The target is a DUF2383 domain-containing protein from Reichenbachiella: MKKLNIKIKQLISELKLAEILYRKTSIRVTDQPVKDQLATLADNKVKFMMSIVNQFDVKMEELMYEVSDTIRPDWEKLEIKMDHLLLQGWEKDILDNCIAREKNLLSAYKELSQDAIYDDFMTELFTSQLSETYDFINELEETKAIYLSIFSL

The starting design is a 63-residue minibinder: SEIEALKRFLDTLIYALMPAHRRLRRARRRGAGGGEEIAEIEEEIEELFTAATKTHKEIKALQ

The two are predicted to dock like this:
């Protein structure tokens, strides 16, 4: 059974923040294809968190309470920013924020996948989630491009 | 309403554009052996984009 460390807690915190942000934004966005994409992204973050946490001897509920309390100041700040973007009514700015968040996660996964302290299973898990994060970024970029092309004219 | 129906049709076109872009990205990763596949996907995207742009203009004309 593996011991939870600060870098894993930081990753889980970033994943939880992303999940909350994408879920709340999905509820607020009126454009159905974007709403669905963000809801799917939020579900994927929960799946990523569960896959990681299942490797450690921790109670999920207690970890999620600790993580949620830790991210509360950041979450409140980001929620205000997203509300402002929604009032401007432009999905491009919302998608840009989501892309930036996924790129921060990508950087965290790159570091974790190269760290020698993790065994082969954890390294493979981080590498798999890294690969999926690349795909999420590409998909968000494509959605942004579609909307800019259709609606900017 | 007519506007709501056009908005649903536009959503359908956007829903089709999303996986088409994914297929194009994957086909390009496979390299030169997929040239006909790439061209076919590019034509599909162009047709969908043309329809989506037309639909959006129709919605704007009714507002």
């Amino acid at each position: 059974m593996k011991k939870l460390n600060i870098k894993i807690k930081q990753l889980i915190s970033e994943l939880k923040l992303a999940e909350i942000l994408y879920r709340k934004t999905s509820i607020r966005v009126t454009d159905q294809p974007v709403k669905d994409q963000l809801a799917t992204l939020a579900d994927n973050k929960v799946k990523f968190m569960m896959s990681i946490v299942n490797q450690f001897d921790v109670k999920m509920e207690e970890l999620m309470y600790e993580v949620s309390d830790t991210i509360r100041p950041d979450w409140e700040k980001l929620e205000i920013k997203m509300d402002h973007l929604l009032l401007q009514g432009w999905e491009k700015d919302i998608l840009d924020n989501c892309i930036a968040r996924e790129k921060n996660l990508l950087s965290a996964y790159k570091e974790l996948s190269q760290d020698a302290i993790y065994d082969d299973f954890m390294t493979e898990l981080f590498t798999s989630q890294l690969s999926e994060t690349y795909d999420f970024i590409n998909e968000l970029e494509e959605t942004k491009a579609i909307y800019l092309s259709i609606f900017s004219l | 309403s007519e506007i709501e129906a056009l908005k649903r049709f536009l959503d359908t076109l956007i829903y089709a554009l999303m996986p088409a872009h994914r297929r194009l990205r994957r086909a390009r990763r496979r390299g030169a052996g997929g040239g006909e596949e790439i061209a076919e996907i590019e034509e599909e995207i162009e047709e969908l984009f043309t329809a989506a742009t037309k639909t959006h203009k129709e919605i704007k004309a009714l507002q």

The site is mostly helical. Target residues P33, T143, I146, Y147, I150 and F151 form a largely nonpolar surface, bordered by D31, Q32 and D36 and by the acidic run of D135, E139 and E142. The binder lays its first helix along this site, while its second helix meets the target around I150. All structures are computed, and each mutation's effect is inferred from the modelled interface rather than measured. Each round mutates the template, the best design so far.

Round 1 makes H21D, replacing a first-helix histidine that rests against target E142 and I146. Following H21D, the complex is predicted to be much less stable. No reliable binding pose emerges. A carboxylate would probably be repelled by E142 and offer little to nonpolar I146. The starting design remains the template.

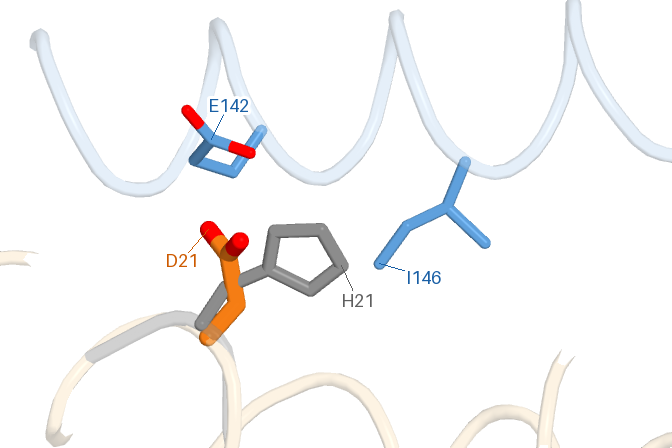
H21D beside target E142 and I146, with the old side chain gray, the new one orange and target residues blue. Throughout, dashed lines are the polar contacts of just the one model drawn; a bond that most other predictions lack is treated as absent in the text.

Round 2 pairs H21R, at the same contact, with R22V, which replaces an arginine salt-bridged to target E139. For this variant, the modelled interface binds far worse, and the binder cannot be placed with confidence. Losing the ring, the salt bridge or both could be responsible, and neither mutation is kept.

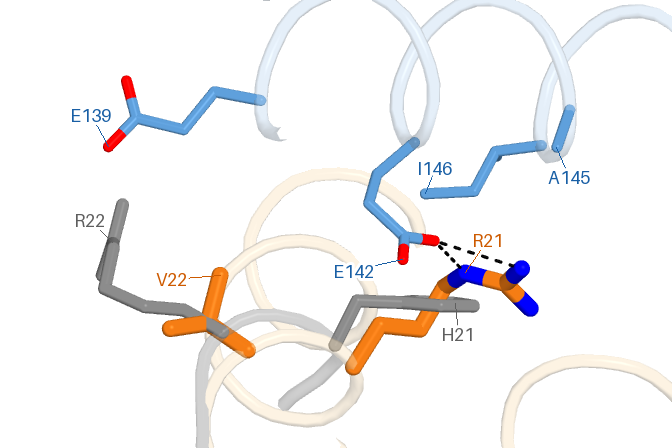
H21R and R22V with target E139, E142, A145 and I146.

Round 3 combines R25F and H56M. Binder R25 touches target N138 and pairs with E142, while H56, on the second helix, lies against target I150 and F151. Adding these mutations should make binding much weaker. The pose is again uncertain. Removing a positive charge from the acidic run is a plausible cost, though the methionine may contribute. The template stands.

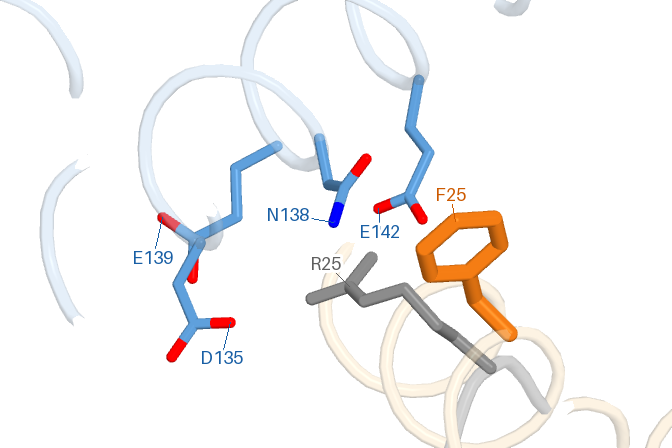
R25F laid onto the earlier design's pose, near target D135, N138, E139 and E142.

Round 4 makes A52G and T53I on the second helix, where A52 contacts target I150 and T53 has no consistent partner. Following these mutations, the computed complex is more stable. G52 only grazes I150, and I53 brushes target S149 and I150. Binder L10 also gains contact with I150 as binder I14 loses it. The helices may settle more favorably around that residue, but neither mutation can be credited alone. Both enter the template.

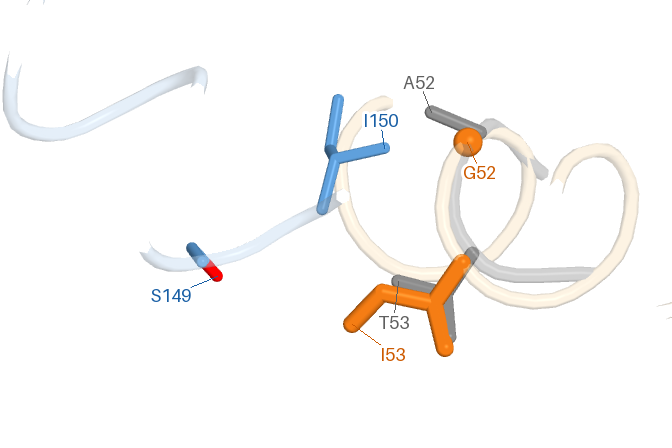
A52G and T53I with target S149 and I150.

Round 5 makes T12N at a first-helix position with no lasting target contact. For the T12N variant, the interface is predicted to bind about as well. The asparagine finds no partner either, which probably explains the indifference, and it is not adopted.

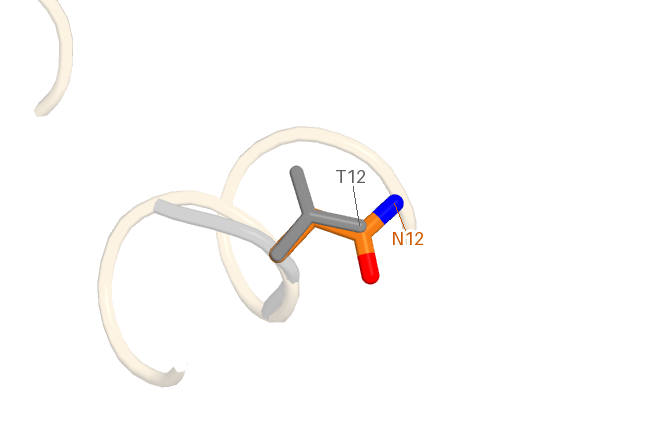
T12N, with no target residue close enough to draw.

Round 6 replaces two histidines: H21Y against target E142 and I146, and H56R against target I150 and F151. Adding the pair should leave binding essentially unchanged. Both new residues keep the old partners. Tyrosine's ring and arginine's flat guanidinium group may each stand in for an imidazole. The template keeps its histidines.

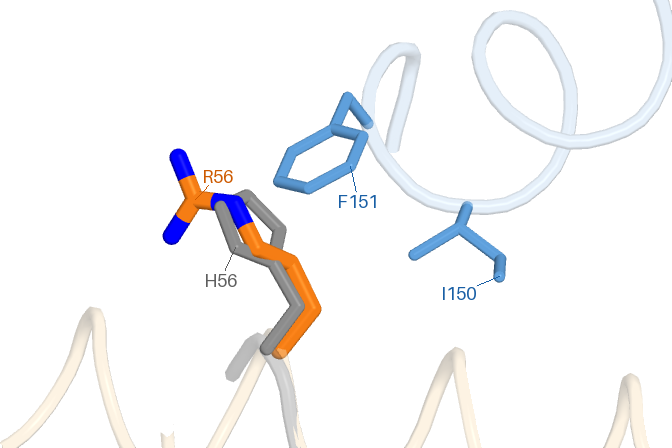
H56R with target I150 and F151.

Round 7 makes H56K alone, again at the contact with target I150 and F151. Following H56K, the complex is expected to be much less stable, and it has no dependable pose. Charge alone is an unlikely explanation, since arginine is tolerated alongside H21Y. Lysine may lack the flat face that suits these nonpolar residues. H56 stays.

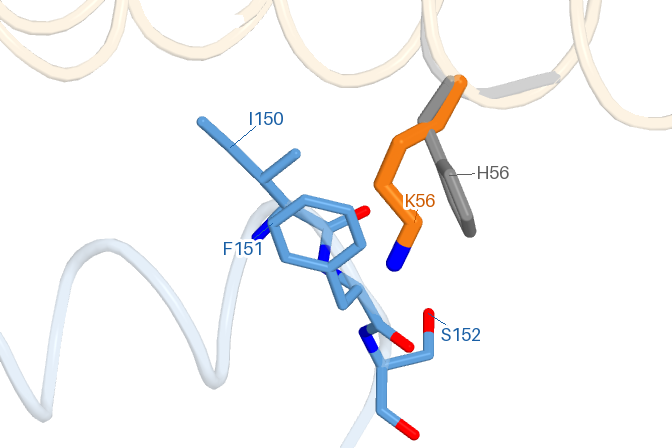
H56K laid onto the earlier design's pose, near target I150, F151 and S152.

Round 8 makes F49T, replacing a second-helix phenylalanine that in the template touches target I146, S149 and I150. For the F49T variant, the modelled interface binds better. Threonine merely skims S149 and I150, so the contacts do not explain the gain; perhaps the large ring crowds this edge of the site. T49 joins G52 and I53 in the template.

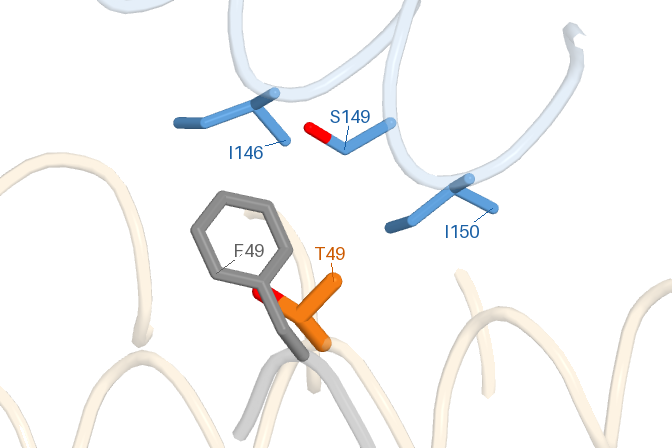
F49T with target I146, S149 and I150.

Round 9 makes R25D. The arginine now forms salt bridges with target D135 and E142 and leans on N138. Adding R25D should make binding far weaker. The aspartate sits close to the like-charged E142, and the bridges from binder R22 and R29 disappear, as does binder H56's contact with target I150. Repulsion probably unsettles the pairing along the whole acidic run. R25 is retained.

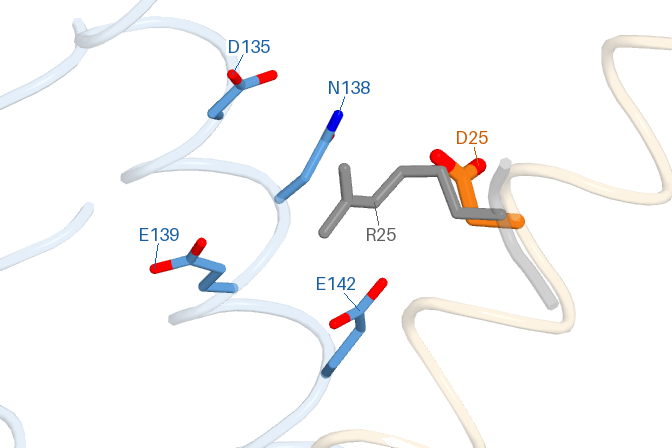
R25D with target D135, N138, E139 and E142.

Round 10 makes G52Y and I53Y, at positions in glancing contact with target I150 and, for I53, S149. Following these mutations, the predicted complex is much less stable. Y52 meets target I150 and Y53 reaches L153, but binder L10 loses both I150 and F151, and binder H56 loses I150. Together the bulky rings seem to prop the binder away from its former partners. Neither is carried forward.

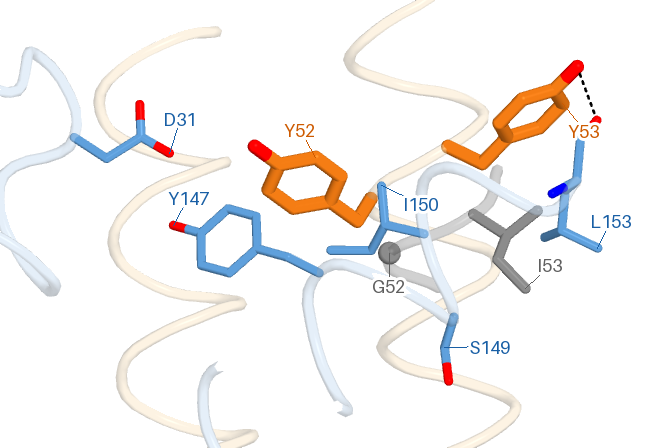
G52Y and I53Y with target D31, Y147, S149, I150 and L153.

Round 11 makes L10H, replacing the first-helix leucine that lies on target I150 and F151. For the L10H variant, the computed interface binds worse. Histidine touches the same residues, so the likely cost is chemical: a polar ring is harder to bury against hydrocarbon. The template keeps L10.

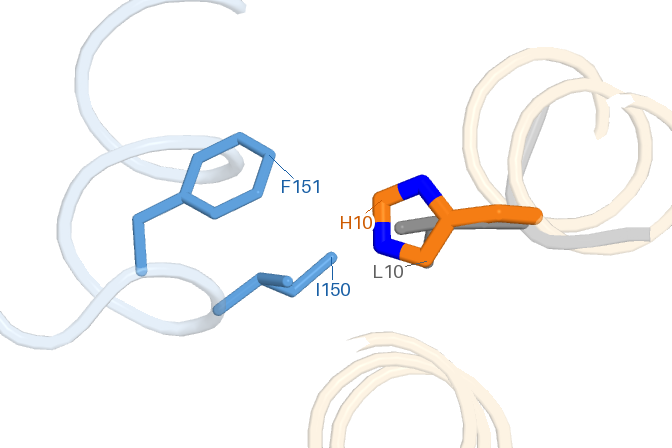
L10H with target I150 and F151.

Round 12 makes T12D, at the threonine that has no regular target partner. Adding T12D should make little difference to binding. The aspartate also stays clear of the target. The bridge from binder R22 to target E139 disappears without evident cost, suggesting that it is dispensable here. The template is unchanged.

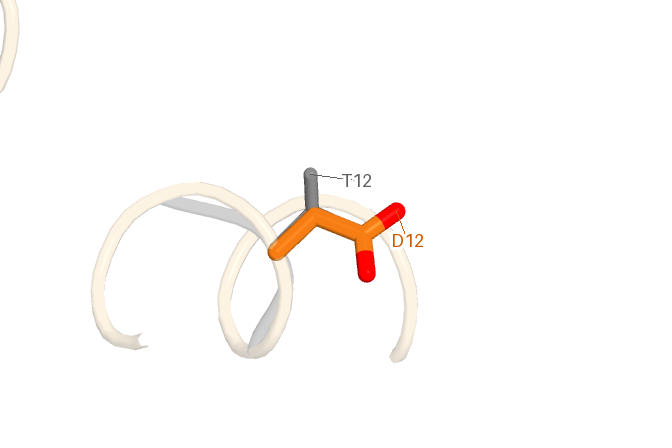
T12D, with no target residue near enough to show.

Round 13 makes H21Y by itself, at the contact with target E142 and I146. Following H21Y, the modelled complex is about equally stable. Tyrosine holds both partners, although binder Y15 no longer packs against target D36, R22 loses its bridge and H56 leaves target I150. Either ring appears to serve at position 21, and H21 stays.

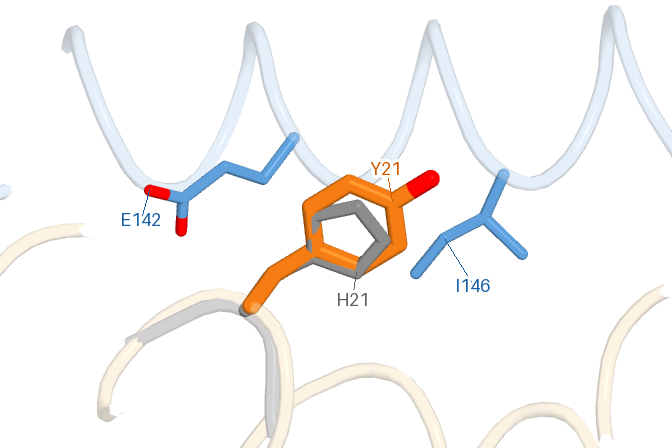
H21Y with target E142 and I146.

Round 14 repeats H21Y together with R29K, replacing an arginine paired with target D135. For this variant, the interface is expected to bind much as before. Y21 again touches target E142 and I146, while K29 makes no sustained contact. The lost bridge may matter little because binder R25 also engages D135. Neither mutation is taken up.

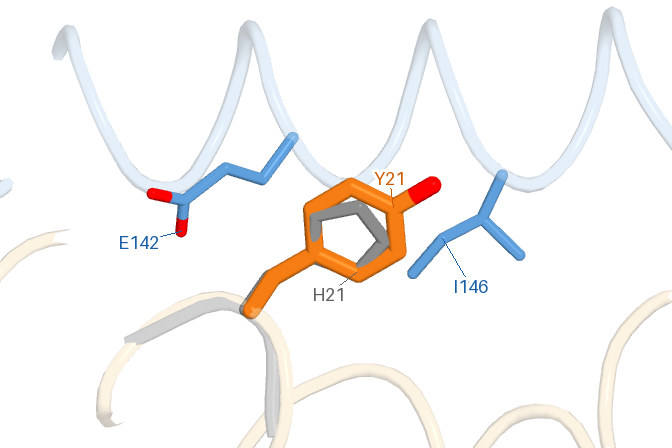
H21Y in the double mutant, with target E142 and I146.

Round 15 combines Y15L and R25F. Binder Y15 nestles against target Q32, P33 and D36, hydrogen-bonding to D36 and the backbone of Q32, while R25 bridges target D135 and E142. Adding both mutations should make binding much weaker. L15 retains only target P33, F25 retains only N138, and binder R22 loses its bridge. Stripping polar interactions from two regions probably explains the drop, though each mutation's share is unknown. Both are discarded.

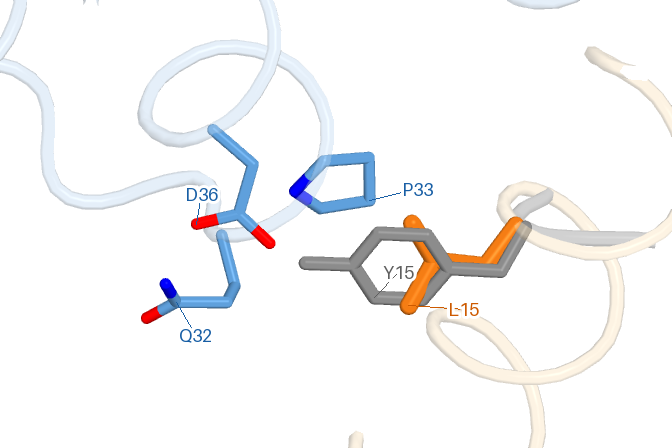
Y15L with target Q32, P33 and D36.

Round 16 makes L10M and T49V. The leucine sits on target I150 and F151, and the threonine lightly touches S149 and I150. Following these mutations, the computed complex is about as stable as before. M10 keeps both partners and V49 rests on S149, while binder Y15 and H56 lose their packing against target D36 and I150, respectively. The pair probably passes because position 10 stays nonpolar and position 49 stays small. The template holds.

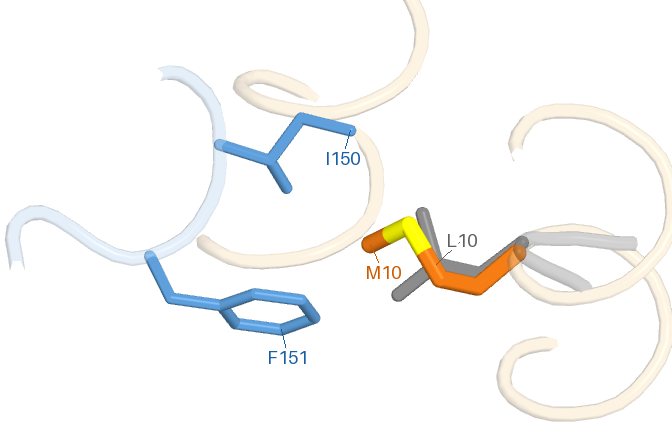
L10M with target I150 and F151.

Round 17 makes M18S, shortening a first-helix methionine that spans target P33 and T143. For the M18S variant, the interface is predicted to bind worse. Serine scarcely reaches target T143 and I146, and binder H56 loses target I150. The small polar side chain probably leaves a gap in the middle of the interface, and M18 is retained.

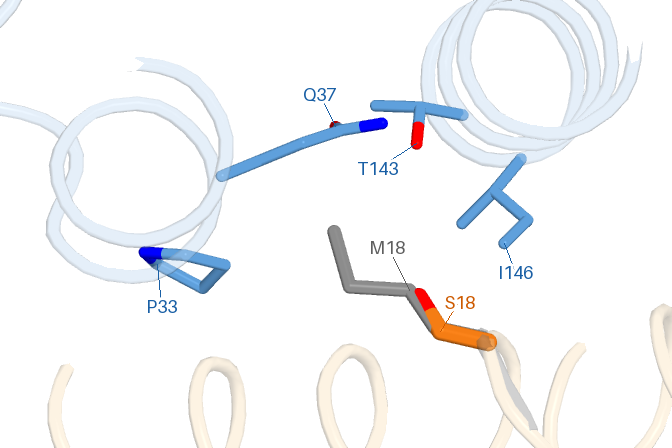
M18S with target P33, Q37, T143 and I146.

Round 18 makes R25Y, replacing the arginine that engages target D135, N138 and E142. Adding R25Y should make binding weaker. Tyrosine keeps the N138 contact but forms neither salt bridge, and binder Y15 stops packing against target D36. The penalty is smaller than for R25D, as expected if losing an attraction costs less than turning it into a repulsion. The template keeps R25.

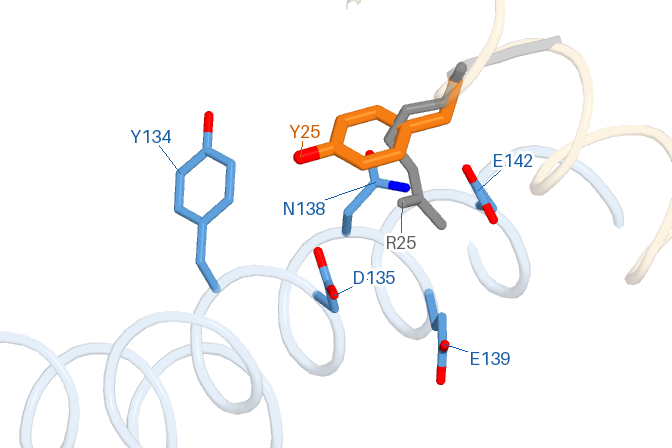
R25Y with target Y134, D135, N138, E139 and E142.

The best design comes from round 8 and carries F49T, A52G and T53I. Its interface is modelled with confidence, and it is predicted to bind far better than the starting design. Its sequence is: SEIEALKRFLDTLIYALMPAHRRLRRARRRGAGGGEEIAEIEEEIEELTTAGIKTHKEIKALQ

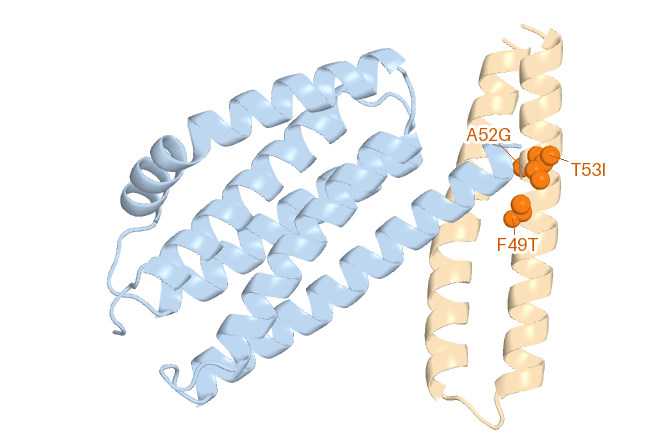
The final complex, with the target pale blue, the binder pale orange and the side chains that differ from the start as orange spheres.

The predictions favor a binder whose first helix matches each region of the site. Nonpolar side chains at binder positions 10 and 18 cover target I150, F151, P33 and T143, alongside the untested binder residues I14 and L17. Arginine at 25 answers the acidic run, whereas the bridges from binder R22 and R29 can each lapse without evident cost. Position 21 suits a ring, either histidine or tyrosine. A hydrogen-bonding tyrosine at 15 looks worth keeping, although it is never changed alone, and position 12 accepts either polar replacement tried.

On the second helix, the predictions favor a small residue at 49, glycine with isoleucine at 52 and 53, and histidine or possibly arginine at 56. They disfavor aspartate at 21 or 25, loss of the positive charge at 25, polar replacements at 10 or 18, lysine at 56, and paired bulky rings at 52 and 53.